Substitutions in a nanobody modelled against a Halorussus DUF7344 protein

Target, a DUF7344 domain-containing protein from Halorussus (possibly a single domain of it): MSNGSDRTERELRALASRERRAVLEHFVATETAVADIEVLCCKVASARADGGGESPSTDPARVELHHVHLPTLADCDLVEYDSRSGTVRYKADEAVEELLAALATFEAER

Starting nanobody, numbered sequentially along the chain: DVQLVESGGGLVQPGGSLRLSCAASESISRSNNMAWYRQGPGEQRELVAVIPGDSTTLYADSVKGRFTISRDNAKNMVYLLMSNLRPEDTAVYYCNRILRDPWGQGTQVTVSS

Predicted starting complex, target first:
Amino acid sequence: MSNGSDRTERELRALASRERRAVLEHFVATETAVADIEVLCCKVASARADGGGESPSTDPARVELHHVHLPTLADCDLVEYDSRSGTVRYKADEAVEELLAALATFEAER
Amino acid sequence: DVQLVESGGGLVQPGGSLRLSCAASESISRSNNMAWYRQGPGEQRELVAVIPGDSTTLYADSVKGRFTISRDNAKNMVYLLMSNLRPEDTAVYYCNRILRDPWGQGTQVTVSS
Repeated sequence: MSNGSDRTERELRALASRERRAVLEHFVATETAVADIEVLCCKVASARADGGGESPSTDPARVELHHVHLPTLADCDLVEYDSRSGTVRYKADEAVEELLAALATFEAER
Repeated sequence: DVQLVESGGGLVQPGGSLRLSCAASESISRSNNMAWYRQGPGEQRELVAVIPGDSTTLYADSVKGRFTISRDNAKNMVYLLMSNLRPEDTAVYYCNRILRDPWGQGTQVTVSS
């Protein structure tokens, strides 16, 4: 239960990725706590494509989600991945959601 | 219940500087993300700068390098130091916690030659 600058800086680094923001934004937008990992793969694929074709490839997105994004988010205690059920649990955090919204706003300026 | 009073705005020439102040009616904790917003004529309110607790500050690209947000939690104050001001910085400036109601009255900044 510590509130320190180290945790906030770690969270900001985790939120620096457009793909990781897309994962968290899915949970916020749908107001759900659990998502099938395949849904999150689609969100990552769309974020990677940044307006590409109608159905962005999910193979690279799946690799990144499993090996980079989920571990990074889990290290900040923002998600938990259950490999047996193939689901991801979002651990809501009001301060993180505020930062997510701010970063999304600044990214839209580009 | 927290009321926010912005001040320090005014008329300034391009290239000028202003320091905005935000006084909170109640204590703001180190865990509160505080922000400055602005709203130009006929525009939606837009986020300008964020100071999360006592950590890394964040800025809109349009003000990066020119504006500095800071806070003094002992005095319940948040500040925005604006330098090298441009006509497009003309707006009413508000401070608040992110995504929170209510809003203060804001302080008008007008940059014109």

The structures described here, and the binding outcomes drawn from them, were all computed rather than measured.

(1) Leu58 to Val in CDR2 and Ile98 to Tyr in CDR3 gave a much poorer predicted binder than the starting design, which served as the baseline. The nanobody's Leu58 had packed against target Leu103 and Phe106, and its Ile98 against target Glu98. The variant could not be placed reliably on the target. Valine may have been too short for the hydrophobic patch, or tyrosine too bulky beside the target helix.

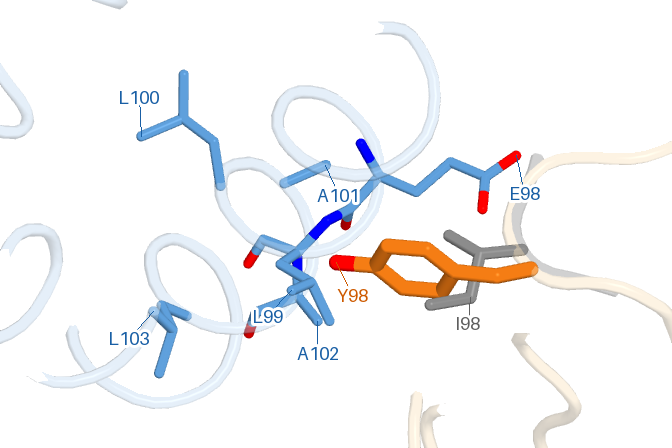
Ile98 to Tyr, overlaid on the baseline pose near target Glu98, Ala101 and Ala102, with the old side chain gray, the new one orange and target residues blue. Here and below, any dashes link polar atoms that lie close in one sampled model; a bond that most other predictions lack is treated as absent in the text.

(2) With Thr56 to Ser in CDR2 and Ile98 to Asp, predicted affinity decreased sharply. Thr56 had only grazed target Glu9 and Leu12, so serine had little contact to lose. No dependable complex emerged, but the aspartate was the likelier cause, since it would put a negative charge where isoleucine had rested on the target's acidic Glu98.

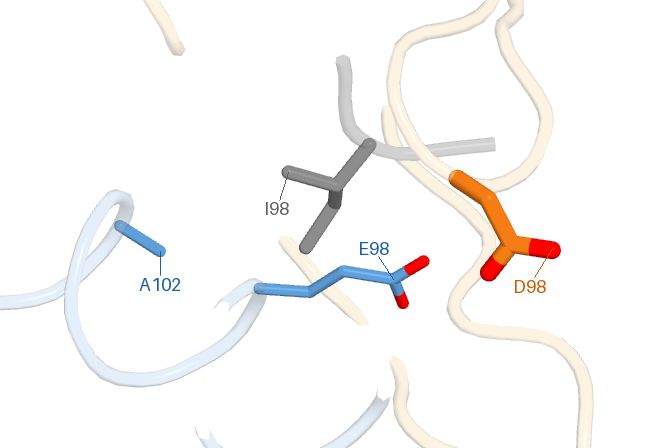
Ile98 to Asp, overlaid on the baseline pose beside target Glu98 and Ala102.

(3) Combining Ser31 to Ala in CDR1 with Ile98 to Thr was computed to be strongly unfavorable. Ser31 had no persistent contact with the target, and the variant's binding position was uncertain. Threonine keeps the branching of isoleucine but is smaller and polar, so it may have covered the carbon portion of target Glu98 less well.

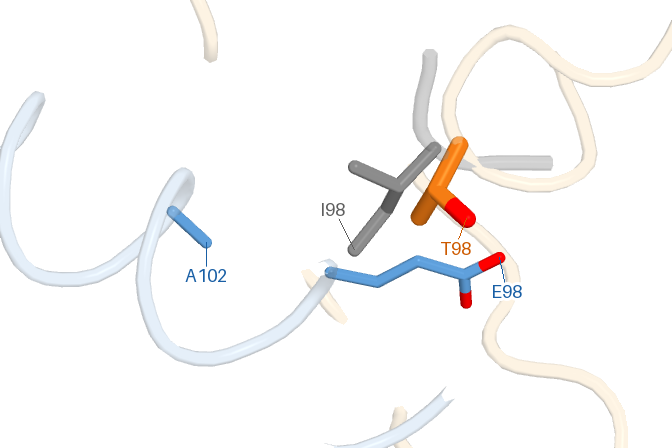
Ile98 to Thr, overlaid on the baseline pose beside target Glu98 and Ala102.

(4) Ser55 to Leu and Leu58 to Phe, both in CDR2, left predicted affinity essentially unchanged. Phe58 kept the contacts with target Leu103 and Phe106 and also reached target Leu12 and Leu99, showing that this hydrophobic patch could accommodate an aromatic ring. Leu55, however, lost the packing that serine had made on target Thr8. The gain and loss may have cancelled, and neither substitution was retained.

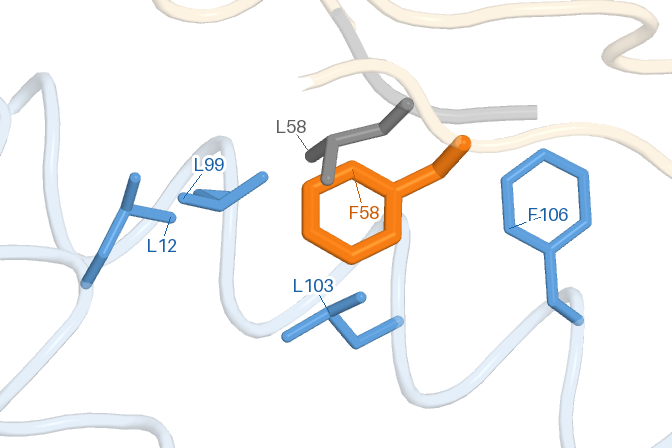
Leu58 to Phe among target Leu12, Leu99, Leu103 and Phe106.

(5) The variant with Thr56 to Val and, in CDR3, Asp101 to Thr was a better predicted binder. Where threonine had made only glancing contact, Val56 packed against target Glu9 and Leu12, plausibly because a methyl suits that leucine better than a hydroxyl does. Nanobody position 101 had no steady contact before or after, although removing a negative charge may have helped against an acidic target surface. Both substitutions entered the baseline.

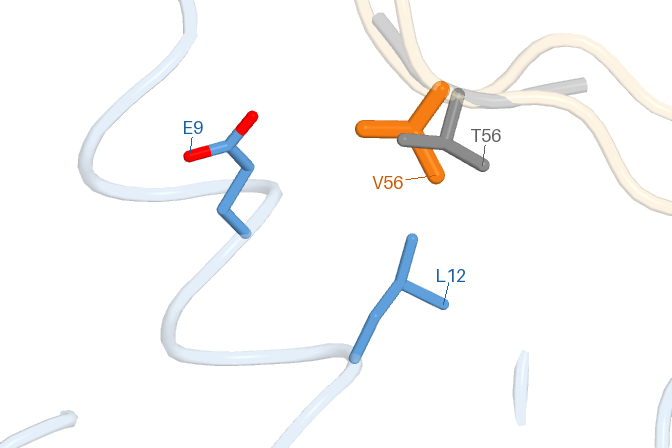
Thr56 to Val beside target Glu9 and Leu12.

(6) Arg97 to Ser and Ile98 to Val, adjacent in CDR3, were predicted to impair binding severely. Both original residues had packed on target Glu98, and Arg97 had also formed a salt bridge with it. The variant had no trustworthy pose. Serine cannot supply the positive charge and valine is a carbon shorter than isoleucine, so the pair probably weakened the hold on this glutamate in two ways.

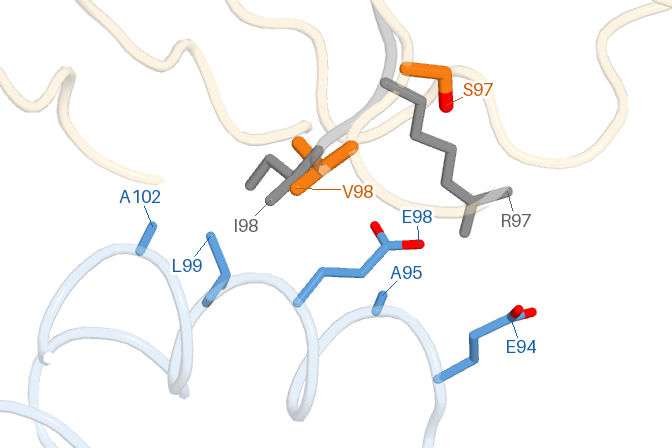
Arg97 to Ser and Ile98 to Val, overlaid on the baseline pose near target Glu94, Glu98 and Ala102.

(7) A variant carrying Val56 to Arg and Tyr59 to Trp, both in CDR2, was expected to be a far weaker binder. Val56 had packed on target Glu9 and Leu12, while Tyr59 had only brushed target Phe106. Arginine might in principle have paired with Glu9, but no reliable complex was obtained. Its length and charge may have been unsuitable next to Leu12, or tryptophan may have disturbed the loop.

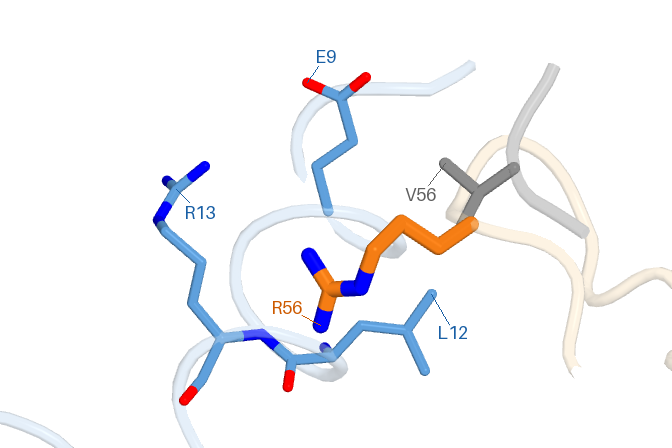
Val56 to Arg, overlaid on the baseline pose near target Glu9, Leu12 and Arg13.

(8) Predicted affinity decreased steeply after Asn33 to Arg in CDR1 and Arg97 to Tyr. Asn33 had hydrogen-bonded to target Glu98 and the backbone of target Ala95, and had packed on target Leu99. A backbone hydrogen bond depends on precise reach, which the much longer arginine would be unlikely to reproduce. Tyrosine also removed the charge that had paired with Glu98, and the variant's placement was unresolved.

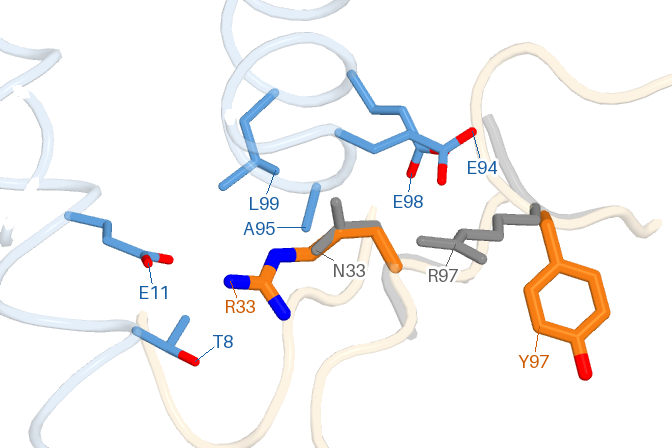
Asn33 to Arg and Arg97 to Tyr, overlaid on the baseline pose near target Ala95, Glu98 and Leu99.

(9) Asn33 to Tyr together with Ile98 to Met produced a much poorer predicted binder, with no well-defined pose. Tyrosine replaced the compact amide that had bonded to target Ala95 and Glu98 with a large ring. Methionine kept nanobody position 98 hydrophobic but exchanged a branched side chain for a flexible one. Either could have spoiled the fit around target Glu98.

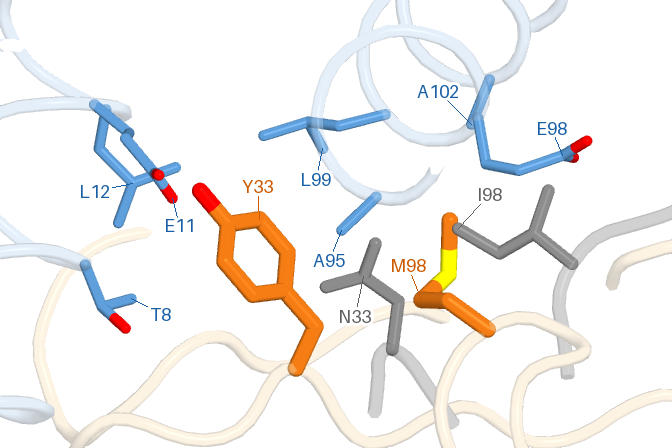
Asn33 to Tyr and Ile98 to Met near target Ala95, Glu98, Leu99 and Ala102.

(10) The CDR3 pair Arg97 to Gly and Leu99 to Tyr was computed to be highly unfavorable. Glycine removed the side chain that had formed a salt bridge with target Glu98, and may also have loosened the loop. The nanobody's Leu99 had packed on target Ala101. Whether tyrosine could do the same was unclear, because the complex was not modelled with confidence.

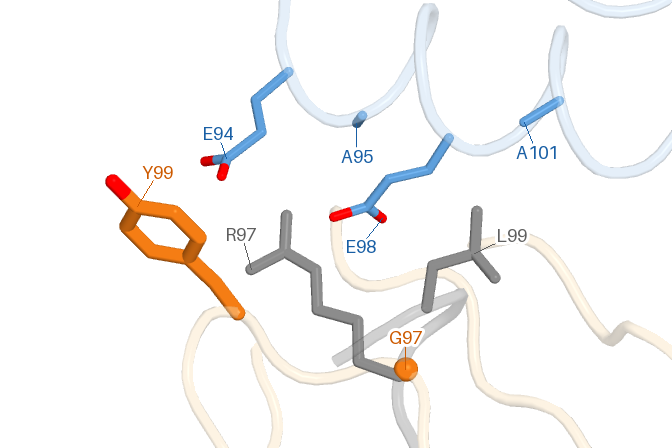
Arg97 to Gly and Leu99 to Tyr, overlaid on the baseline pose near target Glu98 and Ala101.

(11) Leu58 to Asp with Leu99 to Phe was predicted to impair binding greatly. In this baseline, Leu58 lightly touched target Leu12, Leu103 and Phe106, and the nanobody's Leu99 lay against target Ala101. The variant found no settled position. Placing a carboxylate among nonpolar residues would be costly and offered a likely explanation, though the added bulk of phenylalanine could have contributed.

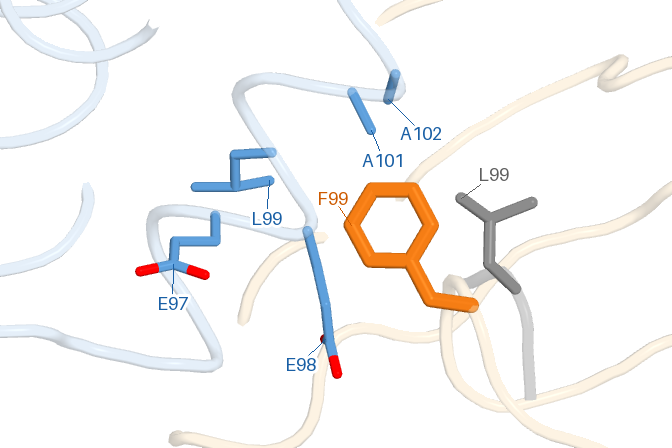
Leu99 to Phe, overlaid on the baseline pose near target Glu98, Ala101 and Ala102.

(12) With Arg97 to Tyr and Arg100 to Pro in CDR3, the nanobody was expected to be a much weaker binder. Arg100 had packed on target Glu94 and formed salt bridges with both Glu94 and Glu98, the latter shared with Arg97. The loss of both positive charges facing this acidic stretch probably explained the lack of a reliable pose, and proline may also have distorted the loop.

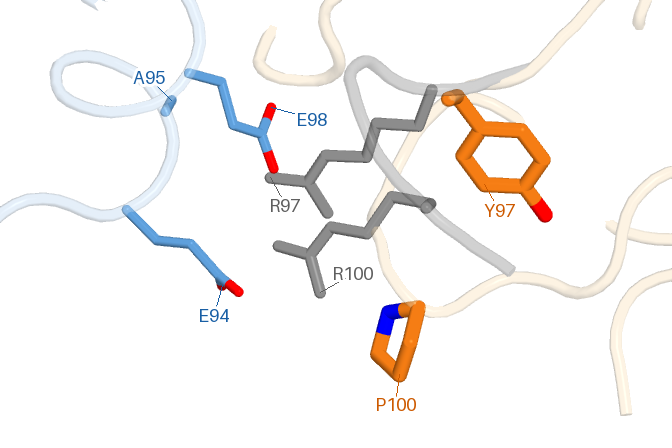
Arg97 to Tyr and Arg100 to Pro, overlaid on the baseline pose near target Glu94 and Glu98.

(13) Predicted affinity increased with Asn32 to Arg in CDR1 and Pro52 to Val in CDR2. Asn32 had made no lasting contact, whereas Arg32 formed a salt bridge with target Glu11, hydrogen-bonded to Thr8 and packed on Ala95, despite lying near the like charge of target Arg7. Val52 packed on target Thr8 and Leu99, as proline had. The new contacts pointed to the arginine, although it was not tested alone. This variant became the baseline.

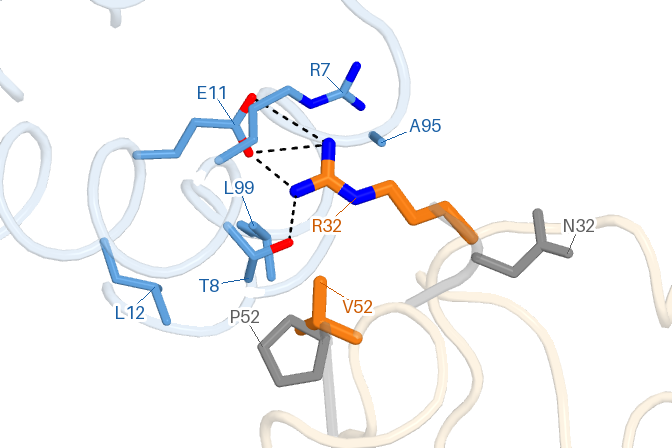
Asn32 to Arg and Pro52 to Val near target Arg7, Thr8, Glu11, Ala95 and Leu99.

(14) Ser55 to Arg combined with Leu58 to His yielded a far poorer predicted binder that could not be positioned reliably. Ser55 had just touched target Ser5, and Leu58 had made light contact with target Leu12, Leu99, Leu103 and Phe106. Since phenylalanine had been tolerated at position 58, histidine's polarity was a more plausible problem than its size. An effect of the arginine could not be excluded.

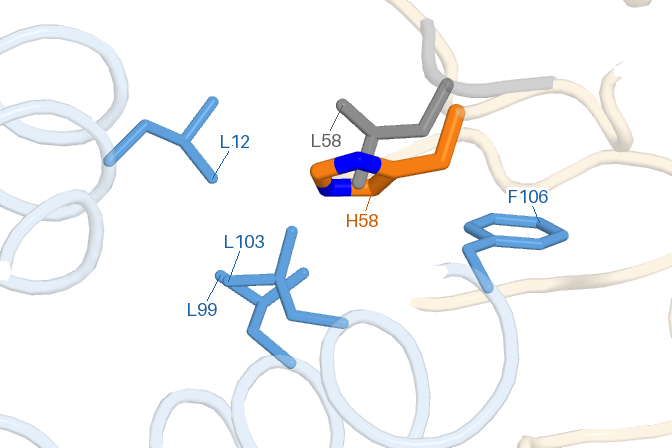
Leu58 to His, overlaid on the baseline pose among target Leu12, Leu99, Leu103 and Phe106.

(15) Arg32 to Lys and Val52 to Leu were together computed to be very unfavorable. Lys32 still packed on target Ala95 and remained near Arg7, but lost the salt bridge to Glu11 and the hydrogen bond to Thr8. Leu52 kept valine's contacts with target Thr8 and Leu99, while the nanobody's Asn33 stopped packing on that leucine. Positive charge alone appeared insufficient at position 32, perhaps because arginine's longer reach and broad guanidinium group were needed to engage both partners.

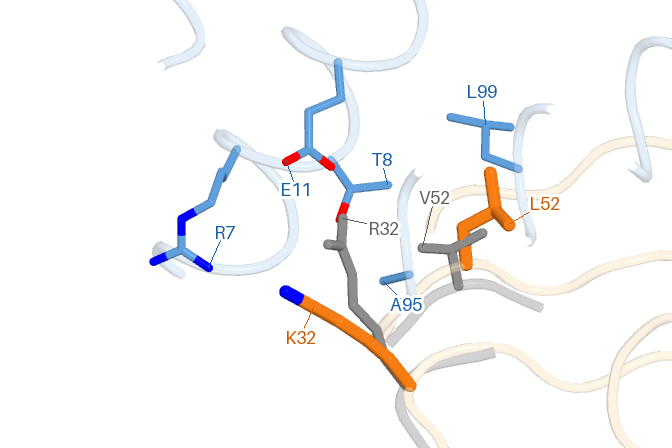
Arg32 to Lys and Val52 to Leu near target Arg7, Thr8, Glu11, Ala95 and Leu99.

(16) Arg32 to Gln with Ile98 to Leu caused a large decrease in predicted affinity. Gln32 held none of the arginine's contacts, and Asn33 again lost its packing on target Leu99. In CDR3, Leu98 packed on target Glu98 and additionally on Ala102, and the nanobody's Leu99 gained contact with Glu98. That extra packing apparently could not offset the lost polar bonds to target Thr8 and Glu11, though the leucine may have carried a cost of its own.

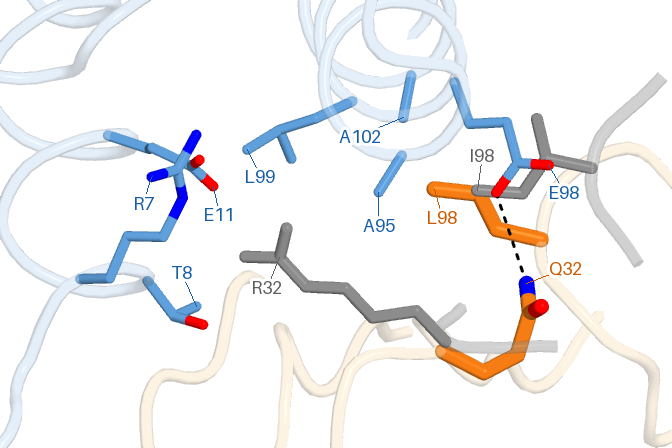
Arg32 to Gln and Ile98 to Leu near target Thr8, Glu11, Glu98 and Ala102.

(17) Ser55 to Asp and Leu99 to Asp were computed to be roughly neutral. Before and after substitution, nanobody position 55 only skimmed target Ser5, and position 99 only skimmed target Ala101. Both probably lay at the rim of the interface, where a charged group could stay exposed to water. The baseline was kept.

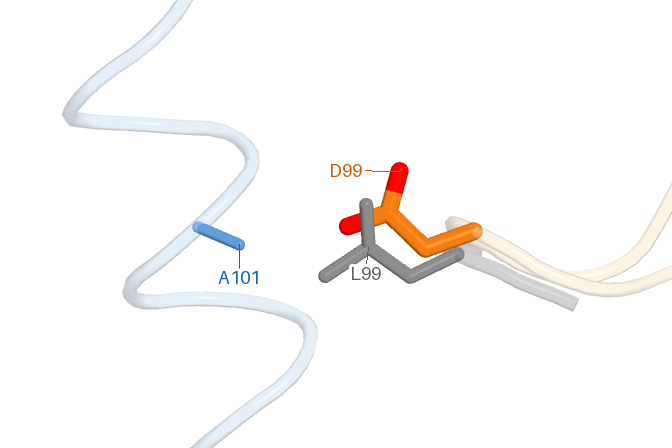
Leu99 to Asp beside target Ala101.

(18) Ser31 to Ile and Met34 to Leu, both in CDR1, were predicted to improve binding. Neither position contacted the target consistently before or after, so the contacts did not explain the result. An indirect effect on the loop carrying Arg32 and Asn33 was possible. Both substitutions were carried forward.

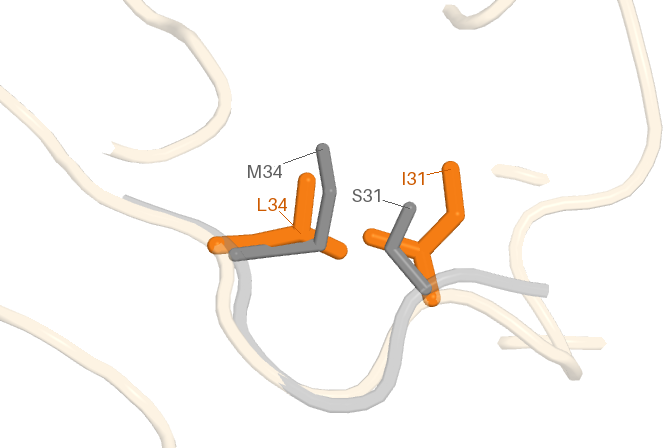
Ser31 to Ile and Met34 to Leu, with no target residue close enough to be drawn.

(19) The variant with Arg97 to Pro and Ile98 to Asp was expected to be a much weaker binder. Arg97 touched target Glu98 only lightly in this baseline, while Ile98 still packed against it. No credible pose was obtained. The pair removed a positive charge and added a negative one beside that glutamate, and proline may have constrained CDR3 unfavorably.

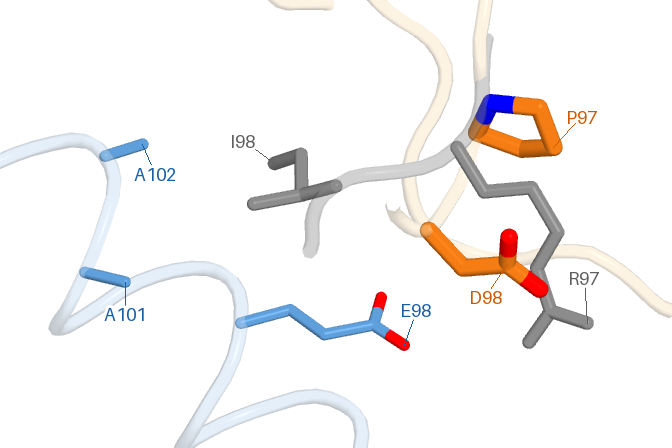
Arg97 to Pro and Ile98 to Asp, overlaid on the baseline pose near target Glu98, Ala101 and Ala102.

The best design overall was variant 18, a far better predicted binder than the starting nanobody, with a confidently modelled interface. It carried Ser31 to Ile, Asn32 to Arg, Met34 to Leu, Pro52 to Val, Thr56 to Val and Asp101 to Thr.

Final sequence: DVQLVESGGGLVQPGGSLRLSCAASESISRIRNLAWYRQGPGEQRELVAVIVGDSVTLYADSVKGRFTISRDNAKNMVYLLMSNLRPEDTAVYYCNRILRTPWGQGTQVTVSS

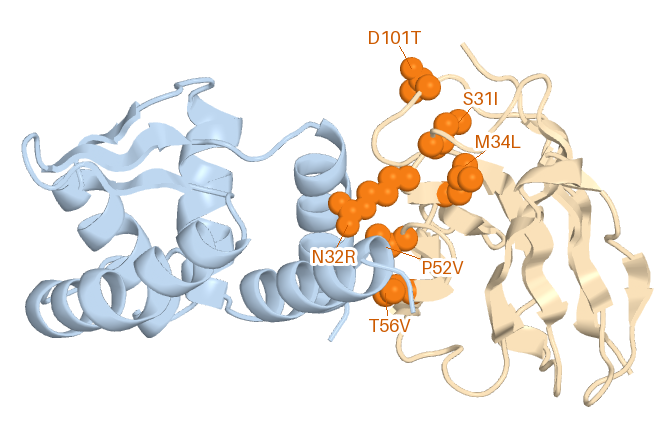
The whole final complex, with the target pale blue, the nanobody pale orange and side chains that differ from the start shown as orange spheres.

The predictions favored a binder that engaged two target helices, pairing with their glutamates and covering their nonpolar side chains. In CDR1, this meant arginine at position 32, reaching target Thr8 and Glu11, and the compact Asn33, bonding to Glu98 and the Ala95 backbone. In CDR3, Arg100 paired with target Glu94 and Glu98, with Arg97 nearby and Ile98 packed on Glu98. Every variant that replaced one of these five residues was a much poorer predicted binder, although each carried two substitutions, leaving individual contributions uncertain.

Nonpolar side chains were favored across the neighboring surface. In the final model, Val52 packed on target Thr8 and Leu99, Val56 on Thr8, and Leu58 on Leu12. The nanobody's Leu47, Val50 and Ala60 gathered around target Phe106, and its Asp61 paired with target Arg110, but these four positions were never varied. Phenylalanine was tolerated at nanobody position 58, and aspartate at the peripheral positions 55 and 99.

On the same paired evidence, the predictions argued against lysine or glutamine at nanobody position 32, bulky residues at 33, and charged or polar residues at 58. Above all, they favored keeping the CDR3 arginines and Ile98 facing the target's acidic Glu94 and Glu98.